# Nanobody design review: Hanstruepera lipocalin-like protein

The target was a lipocalin-like domain-containing protein from Hanstruepera.

Target sequence: MKVLLSLFFTFVVISAYSQNIAIEGTYEFKLATSNAVIEDILILNADGTFTFHEYDKHEGGVPPERNTFGKGKWKLENQIVTFLVSESDIVEKYTLDFNNSKARFIVKSPRDKSDKVVPTSLKFFKSDVFWIVKRNFIKK

Starting nanobody sequence: QVQLQESGGGLVQPGGSLRLSCAASGDVRRIKEVGWYRQSPGKQRELVATIIIGVVGNHVYSVKGRFTISRENAKNAWYLQMNSLKPEDTGVYYCHARDFLLGDSWGQGTQVTVSS

Predicted complex (target, then binder):
């Protein structure tokens, strides 16, 4: 009886932990043109925090290179990630405010046995920061 | 493409004020960043002030709090309020827009001359 209950509890914990590991991690968006580069890094941490870094470089720009940072918290509900940014998260270099932005968590179904490649990703579909919308951040 | 037109430049005495305006037309929905640059005689163009959508706070450079940038989304316009003007502020001022794919658009420039 006690051993069976211990195994059941362990199984439940492993399942919950596996779900969090499946989404948490480093996600990247890249765009390159003939004279410009954008590199975005979005990190979802296990403690429910996130960081965001955009590097951009533009030939002939002033400044030619720029770094923009954001941070806050994230929540996953029904394959939708909601980003939460409070006033205390806007501090020092962290000036980007994604509050209430939403991204869809995209992952290949475990039941899909085809050779189709479905990268794990986060695709923004709602934000007051309109330029993040439709960006697809691929998990590294 | 985005087209930009500056206005509000001119001759002003030291200590005076000017307000520059930039009006944007064309594909304005793509604009991520707006700003003002200036070019003094014999120098390279330098960033004066910028507003980036989603970034809290205006970014004003090199003028020690004398200039303020603002944006009026309904009119697709942004402004540079220049106070306590000094002779070293003399130059051609360019409005600037950058779209979310890093494409730049520039105005033709407006002359600001600060002299007694």
């Amino acid at each position: 009886m006690k051993v069976l209950l211990s195994l059941f509890f362990t199984f439940v914990v492993i399942s919950a932990y596996s779900q969090n590991i499946a989404i948490e991690g480093t996600y990247e968006f890249k765009l390159a043109t003939s004279n410009a580069v954008i590199e975005d890094i979005l990190i979802l941490n296990a403690d429910g925090t996130f960081t965001f870094h955009e590097y951009d470089k533009h030939e002939g720009g002033v400044p030619p290179e720029r770094n923009t940072f954001g941070k806050g918290k994230w929540k996953l509900e029904n394959q939708i990630v909601t980003f939460l940014v409070s006033e205390s998260d806007i501090v020092e270099k962290y000036t980007l405010d994604f509050n209430n932005s939403k991204a869809r968590f995209i992952v290949k179904s475990p039941r899909d046995k085809s050779d189709k490649v479905v990268p794990t990703s986060l695709k923004f579909f709602k934000s007051d920061v309109f330029w993040i919308v439709k960006r697809n951040f691929i998990k590294k | 493409q985005v087209q930009l037109q500056e206005s509000g430049g001119g001759l002003v005495q030291p200590g005076g004020s000017l307000r520059l305006s930039c009006a944007a037309s064309g594909d304005v929905r793509r604009i991520k960043e707006v700003g003002w640059y200036r070019q003094s005689p014999g120098k390279q163009r330098e960033l004066v002030a910028t507003i980036i959508i989603g970034v809290v706070g205006n970014h004003v450079y090199s003028v020690k709090g004398r200039f303020t940038i603002s944006r009026e989304n309904a009119k697709n316009a942004w402004y540079l309020q220049m106070n306590s003007l000094k002779p070293e502020d003399t130059g051609v001022y360019y409005c600037h827009a950058r779209d979310f794919l890093l494409g730049d658009s520039w105005g033709q420039g407006t002359q600001v001359t600060v002299s007694s």

All structures were modelled, and all binding outcomes were predicted from them rather than measured.

1. The first mutant combined I52F and I53V in the binder's CDR2. I52 had grazed target R66, while I53 had rested against target F130 and W131, its backbone hydrogen-bonded to W131. The short version: much worse predicted binding. No reliable pose emerged to explain why, and the starting design remained the reference.

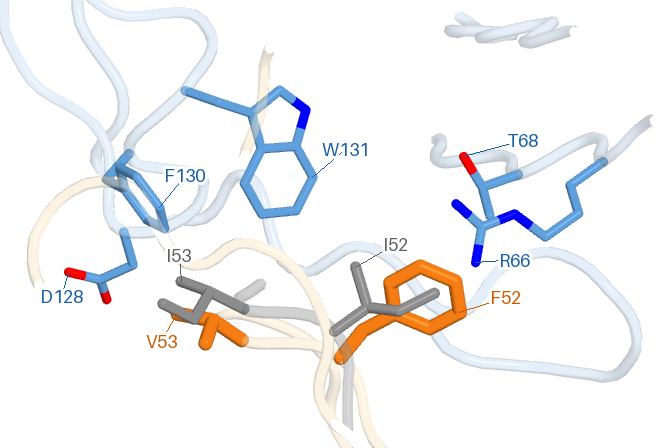
I53V and I52F near target R66, T68, D128, F130 and W131, with old side chains gray, new ones orange and target residues blue. Each close-up shows one of several predicted models, with close polar atoms joined by dashes; the text goes by what most predictions agree on, which may be fewer bonds.

2. I52L came with R98Q in CDR3. I52 had skimmed target R66, and R98 had lain against target H58, near R66's like charge. With these swaps, the modelled binder appeared to bind about as tightly. L52 reached target T68, and Q98 hydrogen-bonded to R66. Relieving the repulsion apparently offered little net benefit, and neither swap was kept.

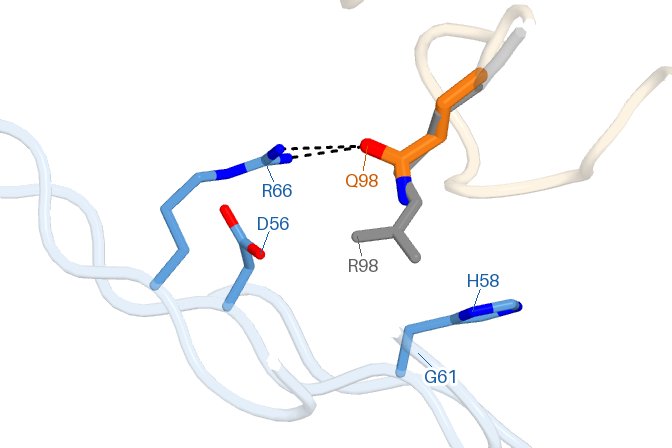
R98Q beside target D56, H58, G61 and R66.

3. V55P altered a CDR2 residue touching target T95, and D104N a CDR3 residue hydrogen-bonded to target H58. The pair amounted to a large predicted downgrade and was dropped. The mutant could not be placed confidently. Proline may have distorted the loop, or the lost charge may have mattered.

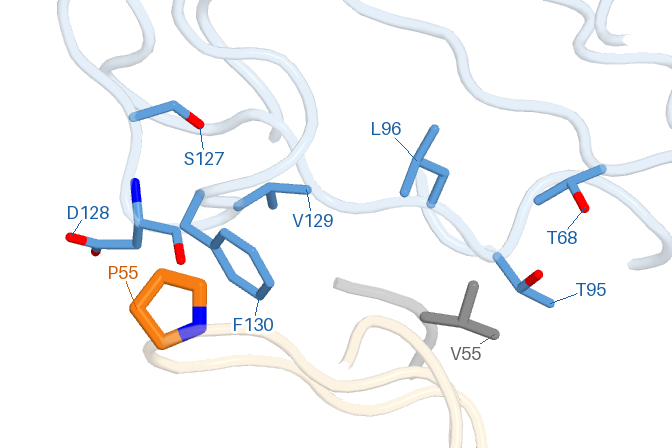
V55P laid onto the reference pose, near target T68, T95, L96 and S127 to F130.

4. R98Y and F100H both changed CDR3. R98 had sat by target H58 and R66; F100 had touched target W131, its backbone bonded to target R135. This mutant was predicted to associate more readily and became the reference. In a shifted pose, Y98 lay against target D56, H58 and R66 and hydrogen-bonded to D56. H100 nestled among target I38, E54, D56 and W131, hydrogen-bonding to E54. Binder K32 added a salt bridge to D56 and a hydrogen bond to target T68. Polar rings probably suited this partly acidic, partly hydrophobic surface, though neither swap was tested alone.

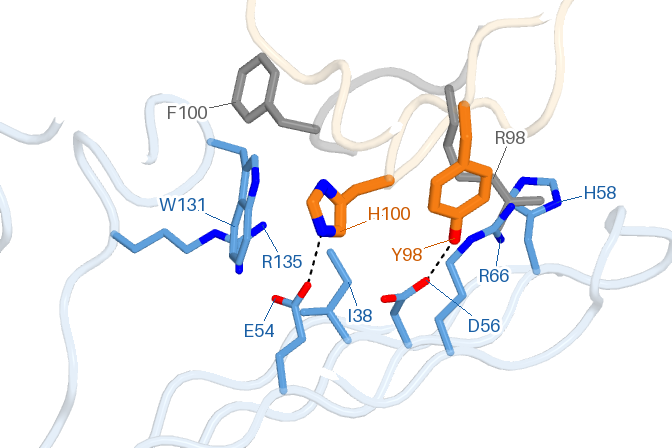
R98Y and F100H among target I38, E54, D56, H58, R66, W131 and R135.

5. G54F and V56T changed CDR2 residues whose backbones had paired with those of target D97 and T95, respectively. V56 had also touched target I90 and D97. In short, predicted binding was far worse, and both were discarded. F54 leaned on D97, T56 only brushed target D128, and both backbone bonds vanished. The pairing may have needed glycine's small size, valine's hydrophobicity, or both.

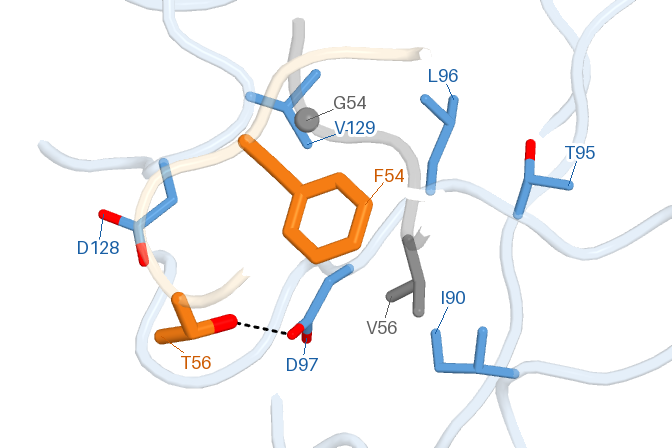
G54F and V56T near target I90, T95, L96, D97, D128 and V129.

6. Y98R and H100W replaced the binder rings hydrogen-bonded to target D56 and E54, respectively. With them, the binder was predicted to hold about as tightly, so the reference stood. R98 formed a salt bridge with D56, while W100 lost E54 but spread across target I38, F130, W131 and R135. The new contacts plausibly offset the lost ones.

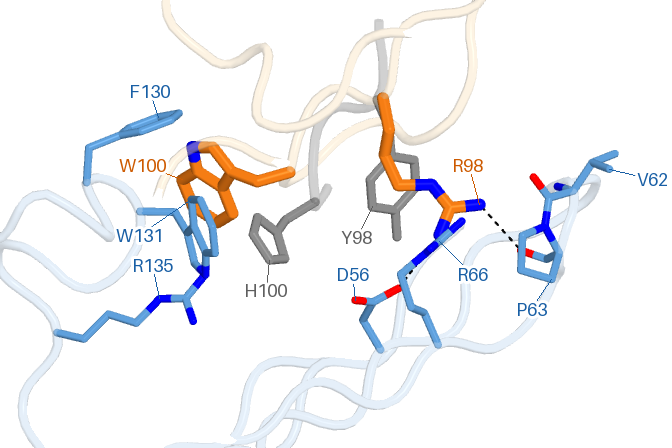
Y98R and H100W with target D56, V62, P63, R66, F130, W131 and R135.

7. Y98Q was paired with G103L in CDR3. Y98 had engaged target D56, H58 and R66, and the G103 backbone had bonded to H58. This was a predicted downgrade and was not kept. Q98 hydrogen-bonded to H58 and R66 but missed D56, as did binder K32, and L103 found no lasting partner. Losing D56 or the backbone bond could have been responsible.

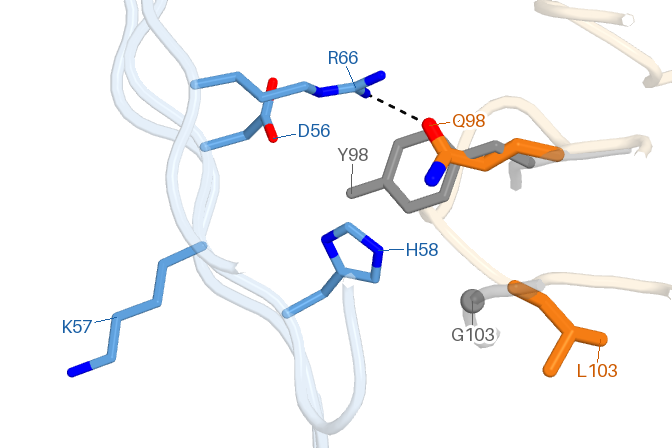
Y98Q and G103L beside target D56, K57, H58 and R66.

8. I31L in CDR1 accompanied L102F in CDR3. I31 had only brushed target F130 and W131, and L102 target H58. The mutant was expected to associate more readily, and both swaps entered the reference. L31 and F102 remained marginal, and binder Y98 lost its packing against target D56, so the contacts did not explain the gain.

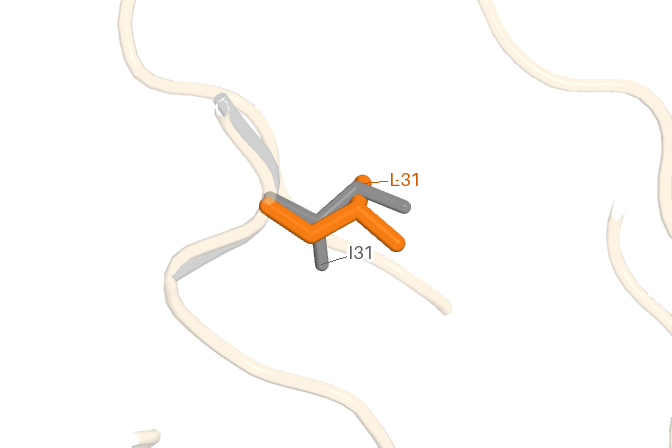
I31L, with no target residue close enough to draw.

9. G54Q and D104A changed two binder loops. G54 had paired with the backbone of target D97; D104 had touched target V62 and hydrogen-bonded to its backbone. The prediction in brief: much worse binding, with neither swap kept. No dependable pose was found, so crowding at binder position 54 and loss of the aspartate's bond remained conjectures.

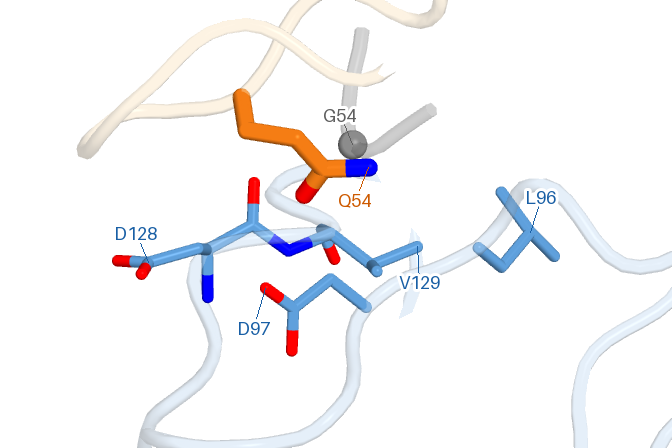
G54Q near target L96, D97, D128 and V129.

10. I52S was combined with H100F. Binder I52 had no stable contact, while H100 had sat among target I38, E54, D56 and W131. With these swaps, the modelled binder appeared to bind less tightly, and the reference stood. S52 found no partner either. F100 kept I38 and W131 but lost both acids, which suggested that histidine's polarity mattered, although serine could have acted indirectly.

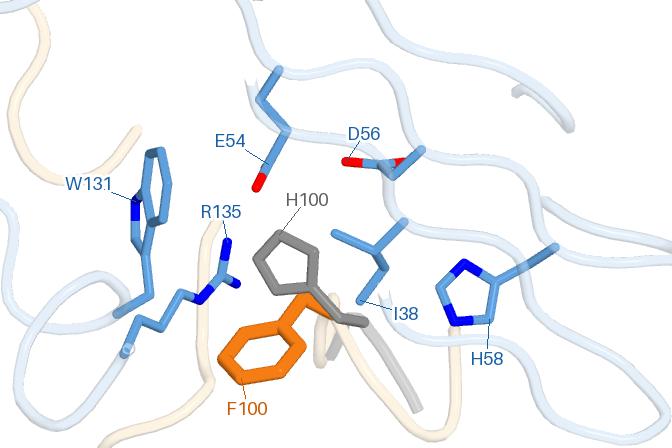
H100F among target I38, E54, D56, H58, W131 and R135.

11. V28G in CDR1 came with D104P. V28 had lacked a regular target partner, and binder D104 had bonded to the backbone of target V62. The pair was a steep predicted downgrade and was set aside. G28 stayed out of contact, while P104 lay against target G60 and G61 without that bond. Proline's side chain cannot hydrogen-bond, and either swap might also have altered loop shape.

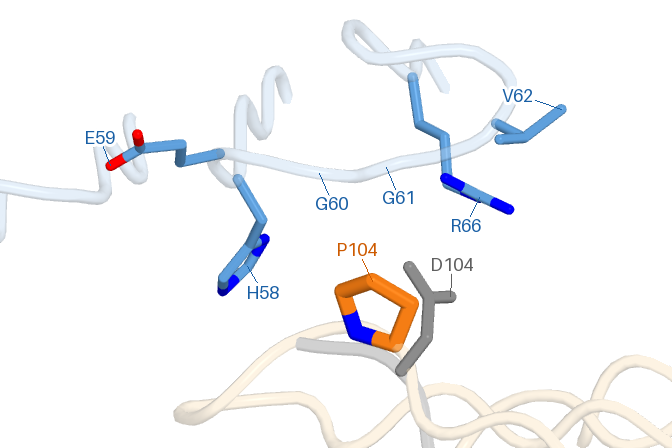
D104P beside target H58 to V62 and R66.

12. V56T was tried with Y98I. Binder V56 had touched target I90 and D97, and Y98 had bonded to target D56 while contacting target H58 and R66. The mutant was predicted to associate far less readily and was dropped. T56 retained I90 and its backbone bond to target T95. I98 kept only H58, and binder H100 lost target E54. A weaker hold on the acids was a plausible cause, though threonine's polarity may have contributed.

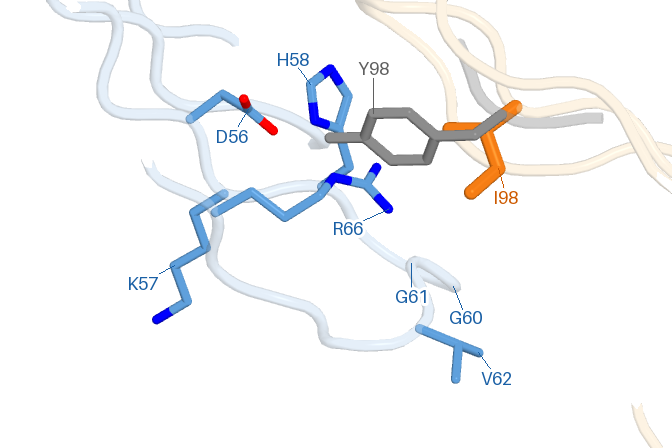
Y98I near target D56, K57, H58, G60, G61, V62 and R66.

13. K32P in CDR1 joined V56F in CDR2. K32 had formed salt bridges with target E54 and D56, bonded to target T68 and touched target W131; V56 had rested on target I90 and D97. The short version: far worse predicted binding, and neither was retained. P32 kept only W131, whereas F56 preserved valine's contacts and added target E87. Binder I53 also lost W131. The missing salt bridges offered a likely explanation, but the swaps were not separated.

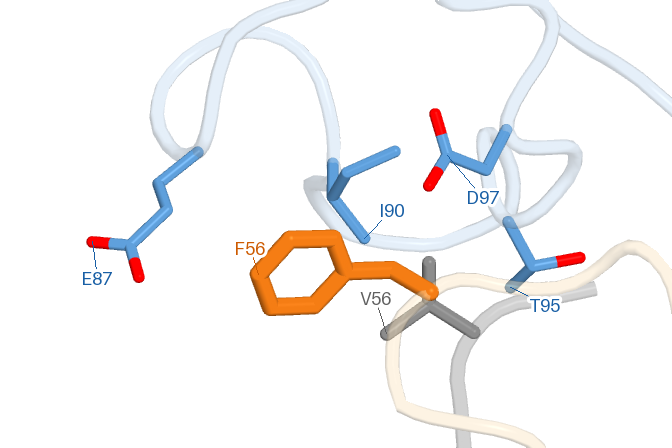
V56F with target E87, I90, T95 and D97.

14. I53H and D104H introduced two histidines into the binder. I53 had lain against target F130 and W131, and D104 had bonded to the backbone of target V62. With both, the binder was computed to bind much less tightly, leaving the reference unchanged. H53 kept the aromatic contacts and bonded to the backbone of target D128, while H104 left V62 for target H58. The pose shifted, probably at a cost to CDR3: Y98 lost target R66, and H100 lost target I38.

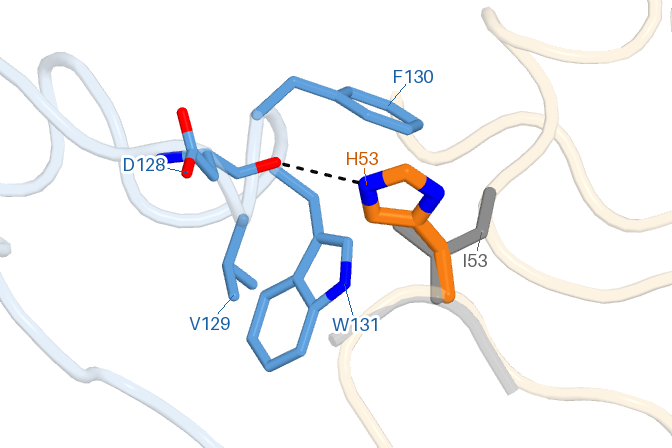
I53H beside target D128, V129, F130 and W131.

15. V28I was paired with F102L, which restored the original leucine. Binder V28 had made no persistent contact, and F102 had grazed target H58. This was a predicted upgrade, and both were kept. I28 and L102 were no more engaged than their predecessors. Elsewhere, binder R29 and R30 replaced I53 against target F130, and binder K32 settled against target T68. Subtle repositioning of CDR1 may have helped.

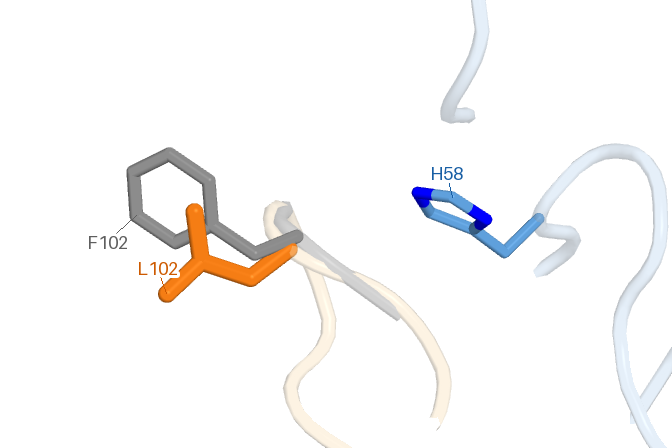
F102L beside target H58.

Mutant 15 was the best design overall, with far better predicted binding than the start and a confidently modelled interface. It carried V28I, I31L, R98Y and F100H.

Final sequence: QVQLQESGGGLVQPGGSLRLSCAASGDIRRLKEVGWYRQSPGKQRELVATIIIGVVGNHVYSVKGRFTISRENAKNAWYLQMNSLKPEDTGVYYCHAYDHLLGDSWGQGTQVTVSS

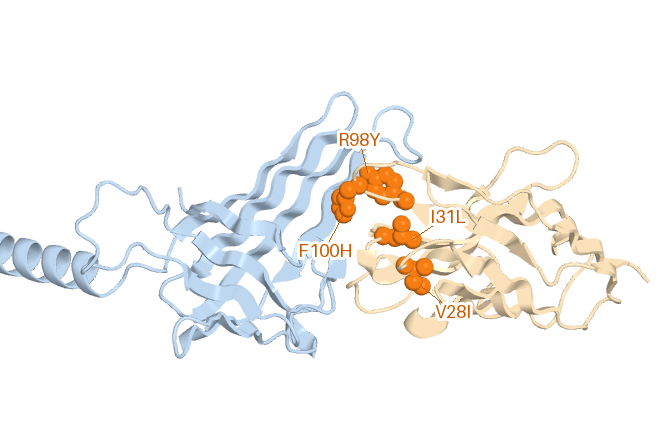
The final complex, with the target pale blue, the binder pale orange and side chains differing from the start as orange spheres.

The predictions favored a binder that engaged target E54 and D56 with a positive lysine at position 32 and hydrogen-bonding rings at 98 and 100. Tyrosine and histidine served there, although arginine with tryptophan did about as well. Target F130 and W131 were covered by binder R29, R30, K32, I53 and H100. The favored CDR2 kept a hydrophobic I53, a small G54 and valines at 55 and 56, pairing its backbone with target T95 and D97. In CDR3, G103 bonded through its backbone to target H58, and D104 held the backbone of target V62.

The predictions disfavored mutants with proline at binder positions 32, 55 or 104, larger residues at 54 or 103, isoleucine at 98, or any tested replacement at 53, 56 or 104. Because swaps came in pairs, these cautions applied to combinations. Hydrophobic exchanges at the peripheral positions 28, 31 and 102 offered room for predicted gains while the central contacts stayed largely intact.